Substitutions in a nanobody modelled against a Deinococcus DUF559 domain-containing protein

The target was a DUF559 domain-containing protein from Deinococcus.

Target sequence: MTPEEALLWRHLRGKKLGVSFRRQEPMGRYVADFVCYEQSLVIELDGSQHLNSEADRQRDADMAEHGFETLRFWNHEIRNNLSGVLERIQQTLEARGEL

Starting nanobody, numbered sequentially along the chain: EVQLVESGGGLVQPGRSLTLSCAASGFTFSEYYMGWYRQAPGKQRELVAAIYEGFPHYADSVKGRFTISRDNAKNSIYLQMNSLRPEDTALYYCAAYNFPTWTDYWGQGTQVTVSS

Co-folded model of the target and the binder:
């Protein structure tokens, strides 16, 4: 688990945002950095954009077919704007849970 | 063997309601992510609603009109469909997922036709 993943996990674990997350969750051939099954949300942290863009599109499409939204953050966003990252995650969770 | 059996489809007028049922067997029902999908002629199959434990999720096109529910004692999920519209016409499938293995199980489908 990367330092950025460890940093984000400290804020997701223990239902700190009101829902359960799992880390490093196997989902078929994929391993999700973080997943919330309750709100069908996957969170992925990326350190490099160019080598992964086609694979990222395929992964996100597979997840979307099963009802999951994917939020992607750069590792530098986790390091440099953690509060903005958490706000984005919280807003997404609230929007998905609204009925 | 895993079986998912849908029922409750039919022909209804716009604005009316239907309840779909899906009876499941052959797996540990309470541990699975369950969902309803639909496929209209000439279109791709789309997610309508899903439920994990007691937490539902809905497609935007059905929010406020459809309700998914789960009864673990009866190994069943339900889809209450209110305020039906012609665009809801489709073959509706029950699905179950084991995400760690990416194993999907599907029913044969039940037809819903909304027409005047």

All structures and binding outcomes described here were computed, and none was measured.

1. With H57Q/F99W, predicted binding came out weaker than for the starting nanobody, which remained the template (the best design so far). The substitutions replaced a ring with an amide in CDR2 and enlarged an aromatic side chain in CDR3. Neither design could be placed reliably on the target, so contacts could not explain the decline.

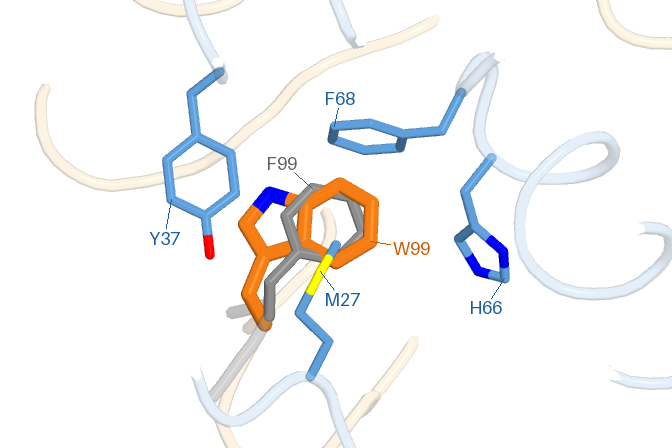
F99W near target M27, Y37, H66 and F68, with the old side chain in gray, the new one in orange and target residues in blue. These views use one predicted model apiece and draw its polar contacts as dashes; the discussion ignores those that don't recur across predictions.

2. The predicted interface for H57Y/Y97L/F99V was about as good as that of the template, which was retained. CDR2 gained a phenol ring, while two CDR3 aromatics became smaller aliphatic residues. The binding mode stayed uncertain, so the tie said little about what these positions would tolerate in a settled interface.

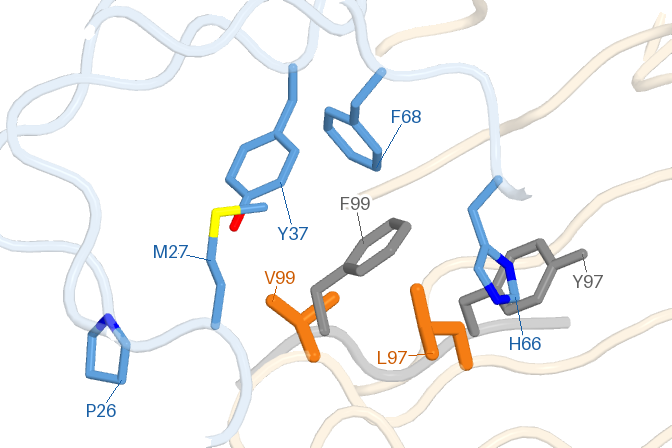
F99V and Y97L with target P26, M27, Y37, H66 and F68.

3. When P100F was made, binding was predicted to be poorer, and the substitution was dropped. It exchanged a backbone-constraining proline in CDR3 for a bulky aromatic residue. Without a dependable model of either complex, the effects of flexibility and size could not be told apart.

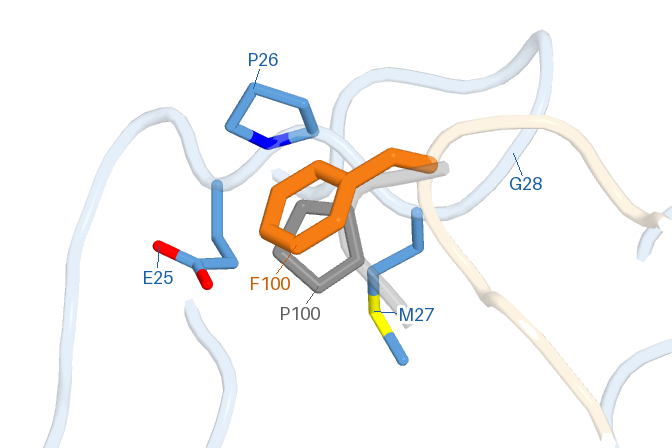
P100F beside target E25, P26, M27 and G28.

4. With P100S/W102F/D104E, computed binding came out weaker, and the template stood. Within CDR3, this round removed the proline, shrank an aromatic ring system and lengthened an acidic side chain. The nanobody still had no well-defined position on the target, and no single substitution could be blamed.

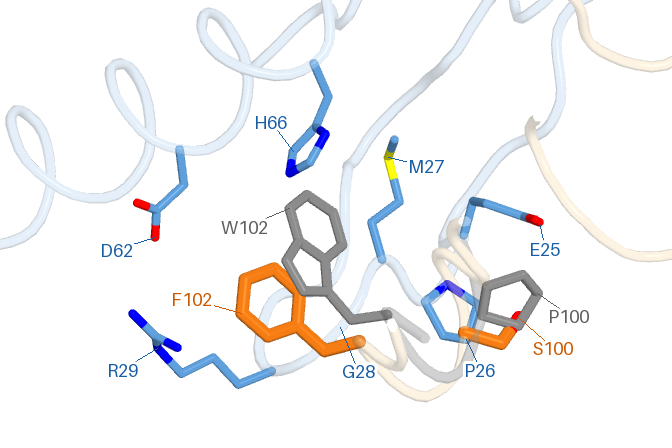
W102F and P100S with target E25 to R29, D62 and H66.

5. The predicted interface for Y97S was better than that of the template, and the variant took its place. The nanobody now adopted a credible pose, in which S97 of CDR3 only grazed target H66. Since the serine contributed so little contact, the gain probably came from removing a large ring that had hindered the loop's fit.

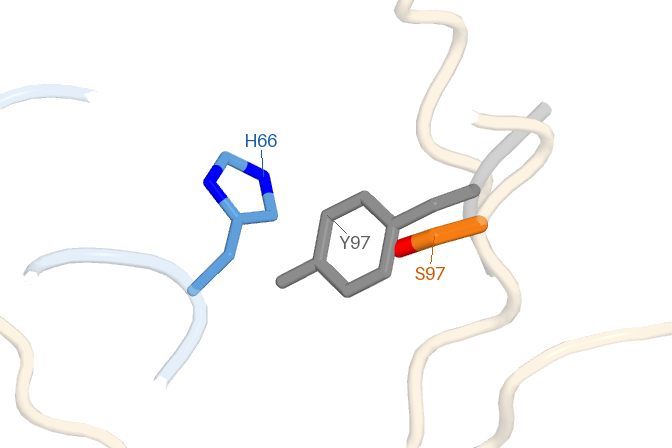
Y97S next to target H66.

6. When Y33R/H57L/P100E was introduced, binding was predicted to be better, and all three substitutions were carried forward. In CDR1, R33 kept the tyrosine's hydrogen bond to the backbone of target H66 but gave up its bond to S40 and its packing against F68. In CDR2, L57 rested against target G67, whereas histidine had hydrogen-bonded to the G67 backbone and to R96. In CDR3, E100 preserved a main-chain hydrogen bond with target G28 while bringing its negative charge near target E25. Binder K63 also lost its bond to the backbone of target A95. These changes, mostly losses, did not explain the improvement.

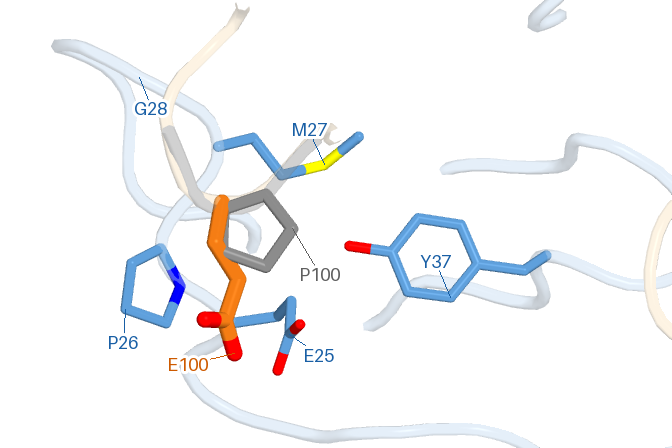
P100E with target E25, P26, M27, G28 and Y37.

7. With G54R, predicted binding came out stronger, and this variant became the template. Neither glycine nor arginine at this CDR2 position touched the target consistently. A less flexible loop or longer-range attraction to acidic target residues might have helped, but no contact accounted for the gain.

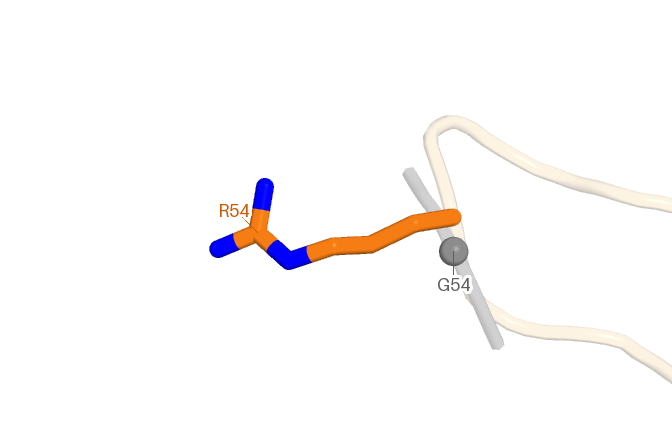
G54R, with no target residue near enough to be drawn.

8. The modelled interface for E100S was roughly equal to that of the template, so E100 stayed. Serine kept the main-chain bond with target G28 and removed the like charge near target E25, while binder framework Y37 gained a hydrogen bond to the backbone of target E65. The tie suggested that the glutamate side chain offered little net benefit in this template.

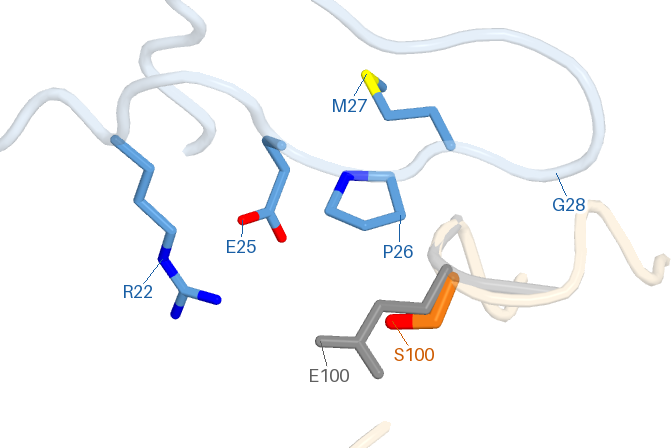
E100S with target R22, E25, P26, M27 and G28.

9. When R33Y/N98R/E100A was made, binding was predicted to be far poorer, and the set was discarded. In the template, R33 and E100 bonded to the target backbone at H66 and G28, respectively, while N98 in CDR3 made no lasting contact. The variant could not be positioned reliably. Tyrosine had occupied position 33 in an earlier well-defined complex, so its return was not an obvious cause.

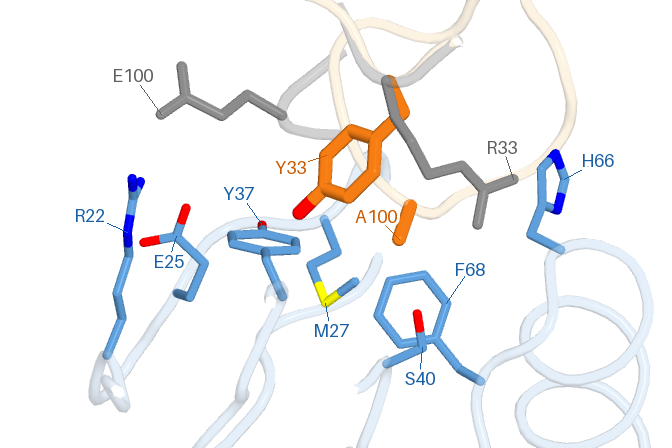
E100A and R33Y laid onto the earlier design's pose, with target R22, E25, Y37, S40, H66 and F68.

10. With S97I, computed binding came out weaker, and serine was kept. Isoleucine packed against target H66, which serine had only brushed, but binder D104 lost its own packing on that histidine. Together with round 5, this suggested that bulk at position 97 interfered with the way neighbouring CDR3 residues met the target.

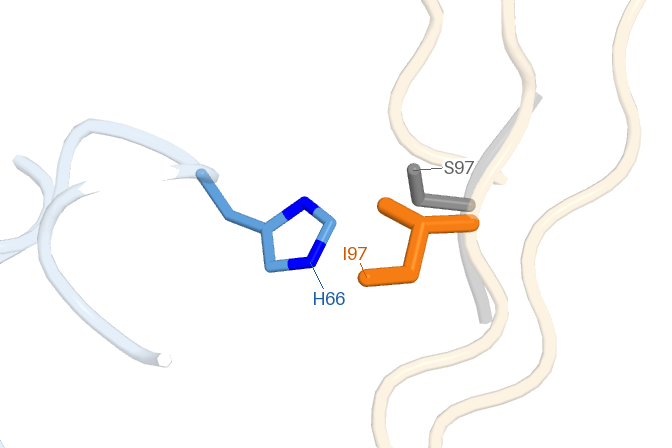
S97I next to target H66.

11. The predicted interface for F99W was far worse than that of the template, which was retained. F99 had nestled against target M27, Y37, H66 and F68 while its main chain bonded to that of target G28. With tryptophan, no dependable binding mode remained, plausibly because the larger indole did not fit this largely hydrophobic site.

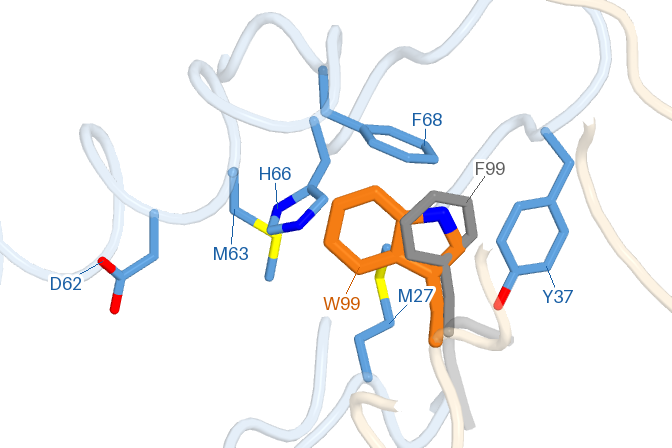
F99W with target M27, Y37, D62, M63, H66 and F68.

12. When L57N was made, binding was expected to be much poorer, and leucine stayed. Asparagine traded packing on target G67 for a hydrogen bond to target S40. Binder R33 also gained a bond to S40, and binder Y37 one to the backbone of target E65, but binder Y52 lost its bond to target R22. The new polar contacts apparently did not make up for what was lost, perhaps because polar groups must shed water to form them.

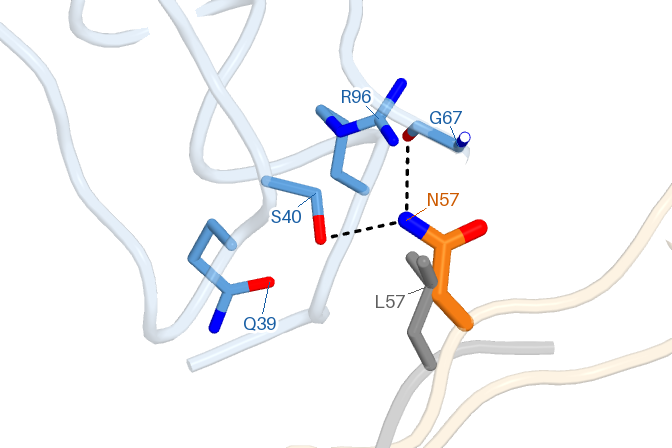
L57N with target Q39, S40, G67 and R96.

13. With Y52A, predicted binding came out far weaker, and the substitution was rejected. This CDR2 tyrosine had hydrogen-bonded to target R22 and packed against target Y37, whereas alanine made no persistent contact. A methyl group was presumably too short to replace either the ring or its hydroxyl.

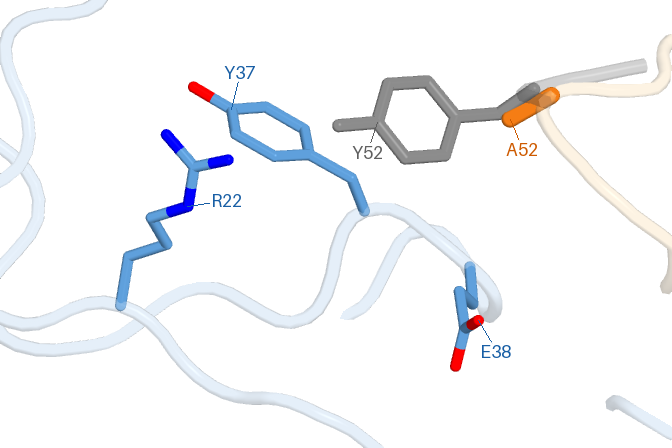
Y52A with target R22, Y37 and E38.

14. The computed interface for N98R/D104S was better than that of the template, and both CDR3 substitutions were adopted. R98, like the asparagine before it, had no stable target contact. D104 had hydrogen-bonded to and packed against target H66, which S104 only skimmed, and binder Y37 now bonded to that histidine instead. Binder Y52 gained packing on target E38 but lost its bond to R22, and binder F99 lost its main-chain bond to target G28. In the resulting model, binder E100 lay against target Y37 and formed a salt bridge with R22. Either this rearrangement or the more positive charge facing an acidic surface might have helped, and neither substitution could be credited alone.

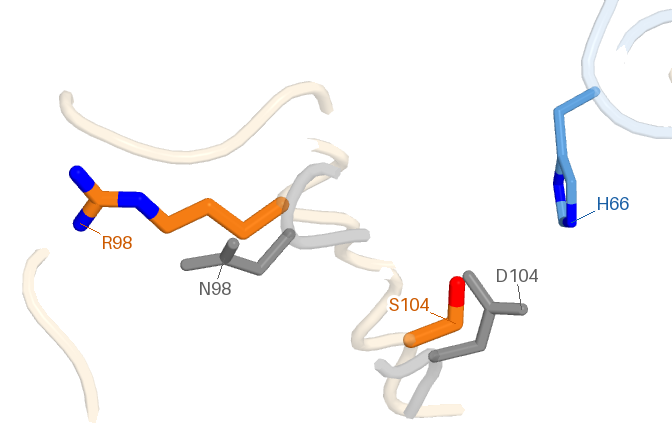
D104S and N98R with target H66.

15. When L57Y was made, binding was predicted to be far poorer, and the template was unchanged. Leucine had lain against target G67, but with tyrosine the complex was no longer well defined. Packing on a glycine brings a side chain close to the target backbone, where a long, rigid ring may not have fitted.

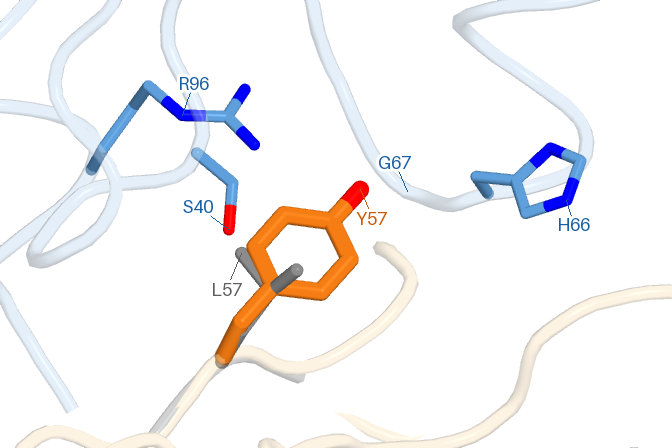
L57Y with target S40, H66, G67 and R96.

16. With R33F/F55V, modelled binding came out much weaker, and neither substitution was kept. R33 had hydrogen-bonded to the backbone of target H66, and F55 in CDR2 had packed against target E38. The variant had no trustworthy placement. Phenylalanine lacks a side-chain hydrogen-bond donor and valine offers less packing surface, so either change could have contributed.

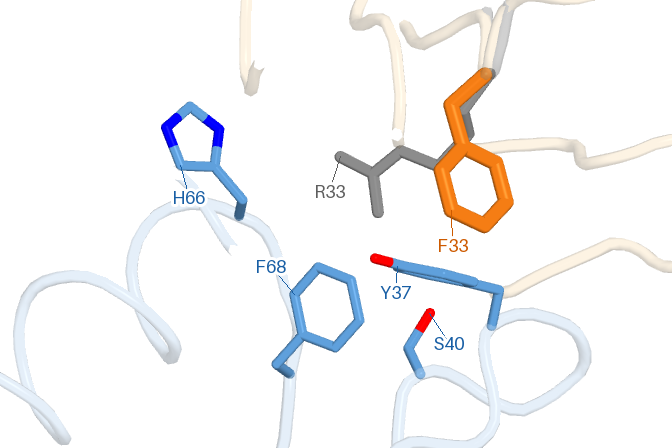
R33F laid onto the earlier design's pose, with target Y37, S40, H66 and F68.

17. The predicted interface for E100F was far worse than that of the template, so glutamate remained. Despite lying near target E25, E100 had paired with target R22, packed on target Y37 and bonded through its main chain to G28. Phenylalanine left the binding mode unresolved. It could not form the salt bridge, and its ring may have crowded the target loop around G28.

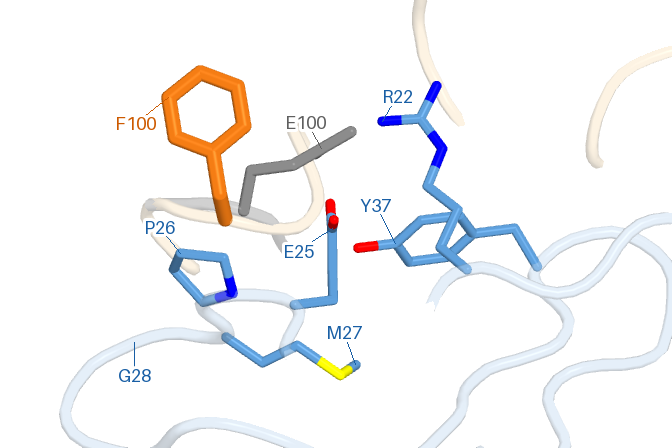
E100F with target R22, E25 to G28 and Y37.

18. When F99L/E100W/T101S was introduced, binding was predicted to be much poorer, and the template was kept. In CDR3, F99 had packed against target H66 and F68, E100 had engaged target R22, G28 and Y37, and T101 had lightly touched G28. No reliable complex emerged for the variant, and the effects of the three substitutions could not be separated in this round.

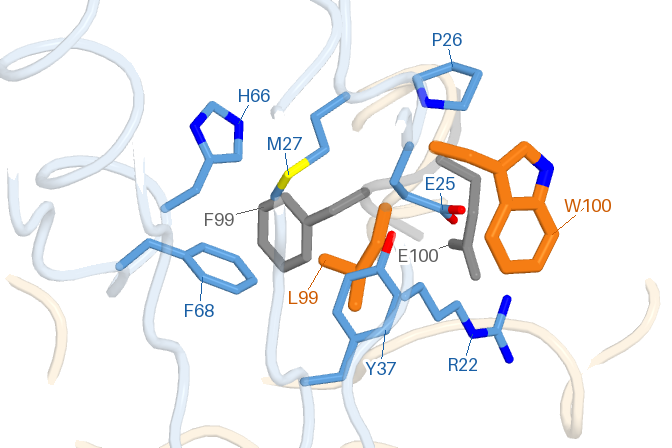
E100W and F99L with target R22, E25, M27, Y37, H66 and F68.

19. With E100W alone, predicted binding came out far weaker, and the substitution was discarded. The template's arrangement, with E100 against target R22, G28 and Y37, gave way to an uncertain placement. Tryptophan was therefore enough to cause a large loss like that of round 18. Since phenylalanine had fared poorly in place of both proline and glutamate, while serine was tolerated in round 8, aromatic bulk seemed the likeliest common cause.

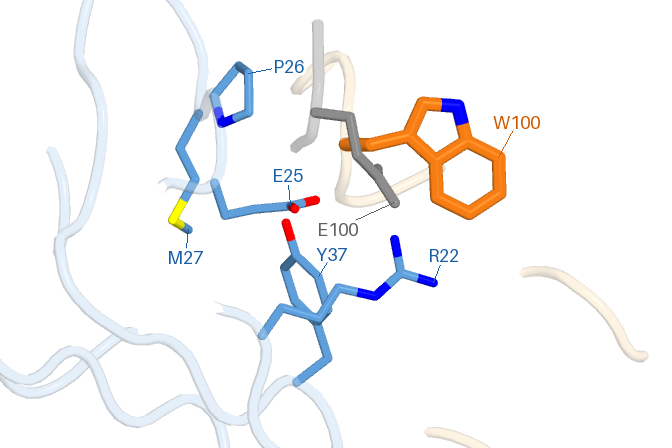
E100W with target R22, E25, P26, M27 and Y37.

The best design overall was the template from round 14, carrying Y33R/G54R/H57L/Y97S/N98R/P100E/D104S. It was predicted to bind far better than the starting nanobody, with a confidently modelled interface.

Final sequence: EVQLVESGGGLVQPGRSLTLSCAASGFTFSEYRMGWYRQAPGKQRELVAAIYERFPLYADSVKGRFTISRDNAKNSIYLQMNSLRPEDTALYYCAASRFETWTSYWGQGTQVTVSS

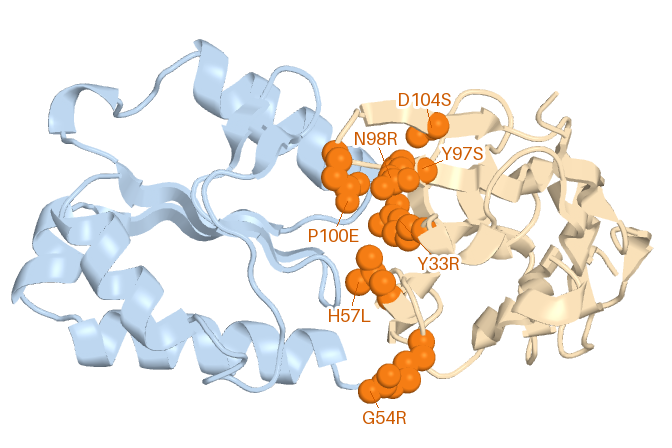
The whole final complex, with the target in pale blue, the binder in pale orange and side chains that differ from the start as orange spheres.

Taken together, the predictions favored a binder that covered the target surface around M27, H66 and F68 with CDR3 aromatics. Binder F99 packed on target H66 and F68, and binder W102, never varied alone, on target M27, D62, M63 and H66. Target H66 also made hydrogen bonds with binder Y37 and, through its backbone, with binder R33. At binder position 100, glutamate combined a main-chain bond to target G28 with a salt bridge to R22. In CDR2, the models favored tyrosine at 52 against target Y37 and E38, with binder F55 also resting on E38, and a medium-sized aliphatic leucine at 57 against target G67.

Around these contacts, the predictions favored a small serine at binder position 97, arginine at 54, and R98 together with S104, although these residues made little or no direct contact. They argued against tryptophan at 99, large aromatics at 100, tyrosine or isoleucine at 97, asparagine or tyrosine at 57, and shortening Y52 to alanine.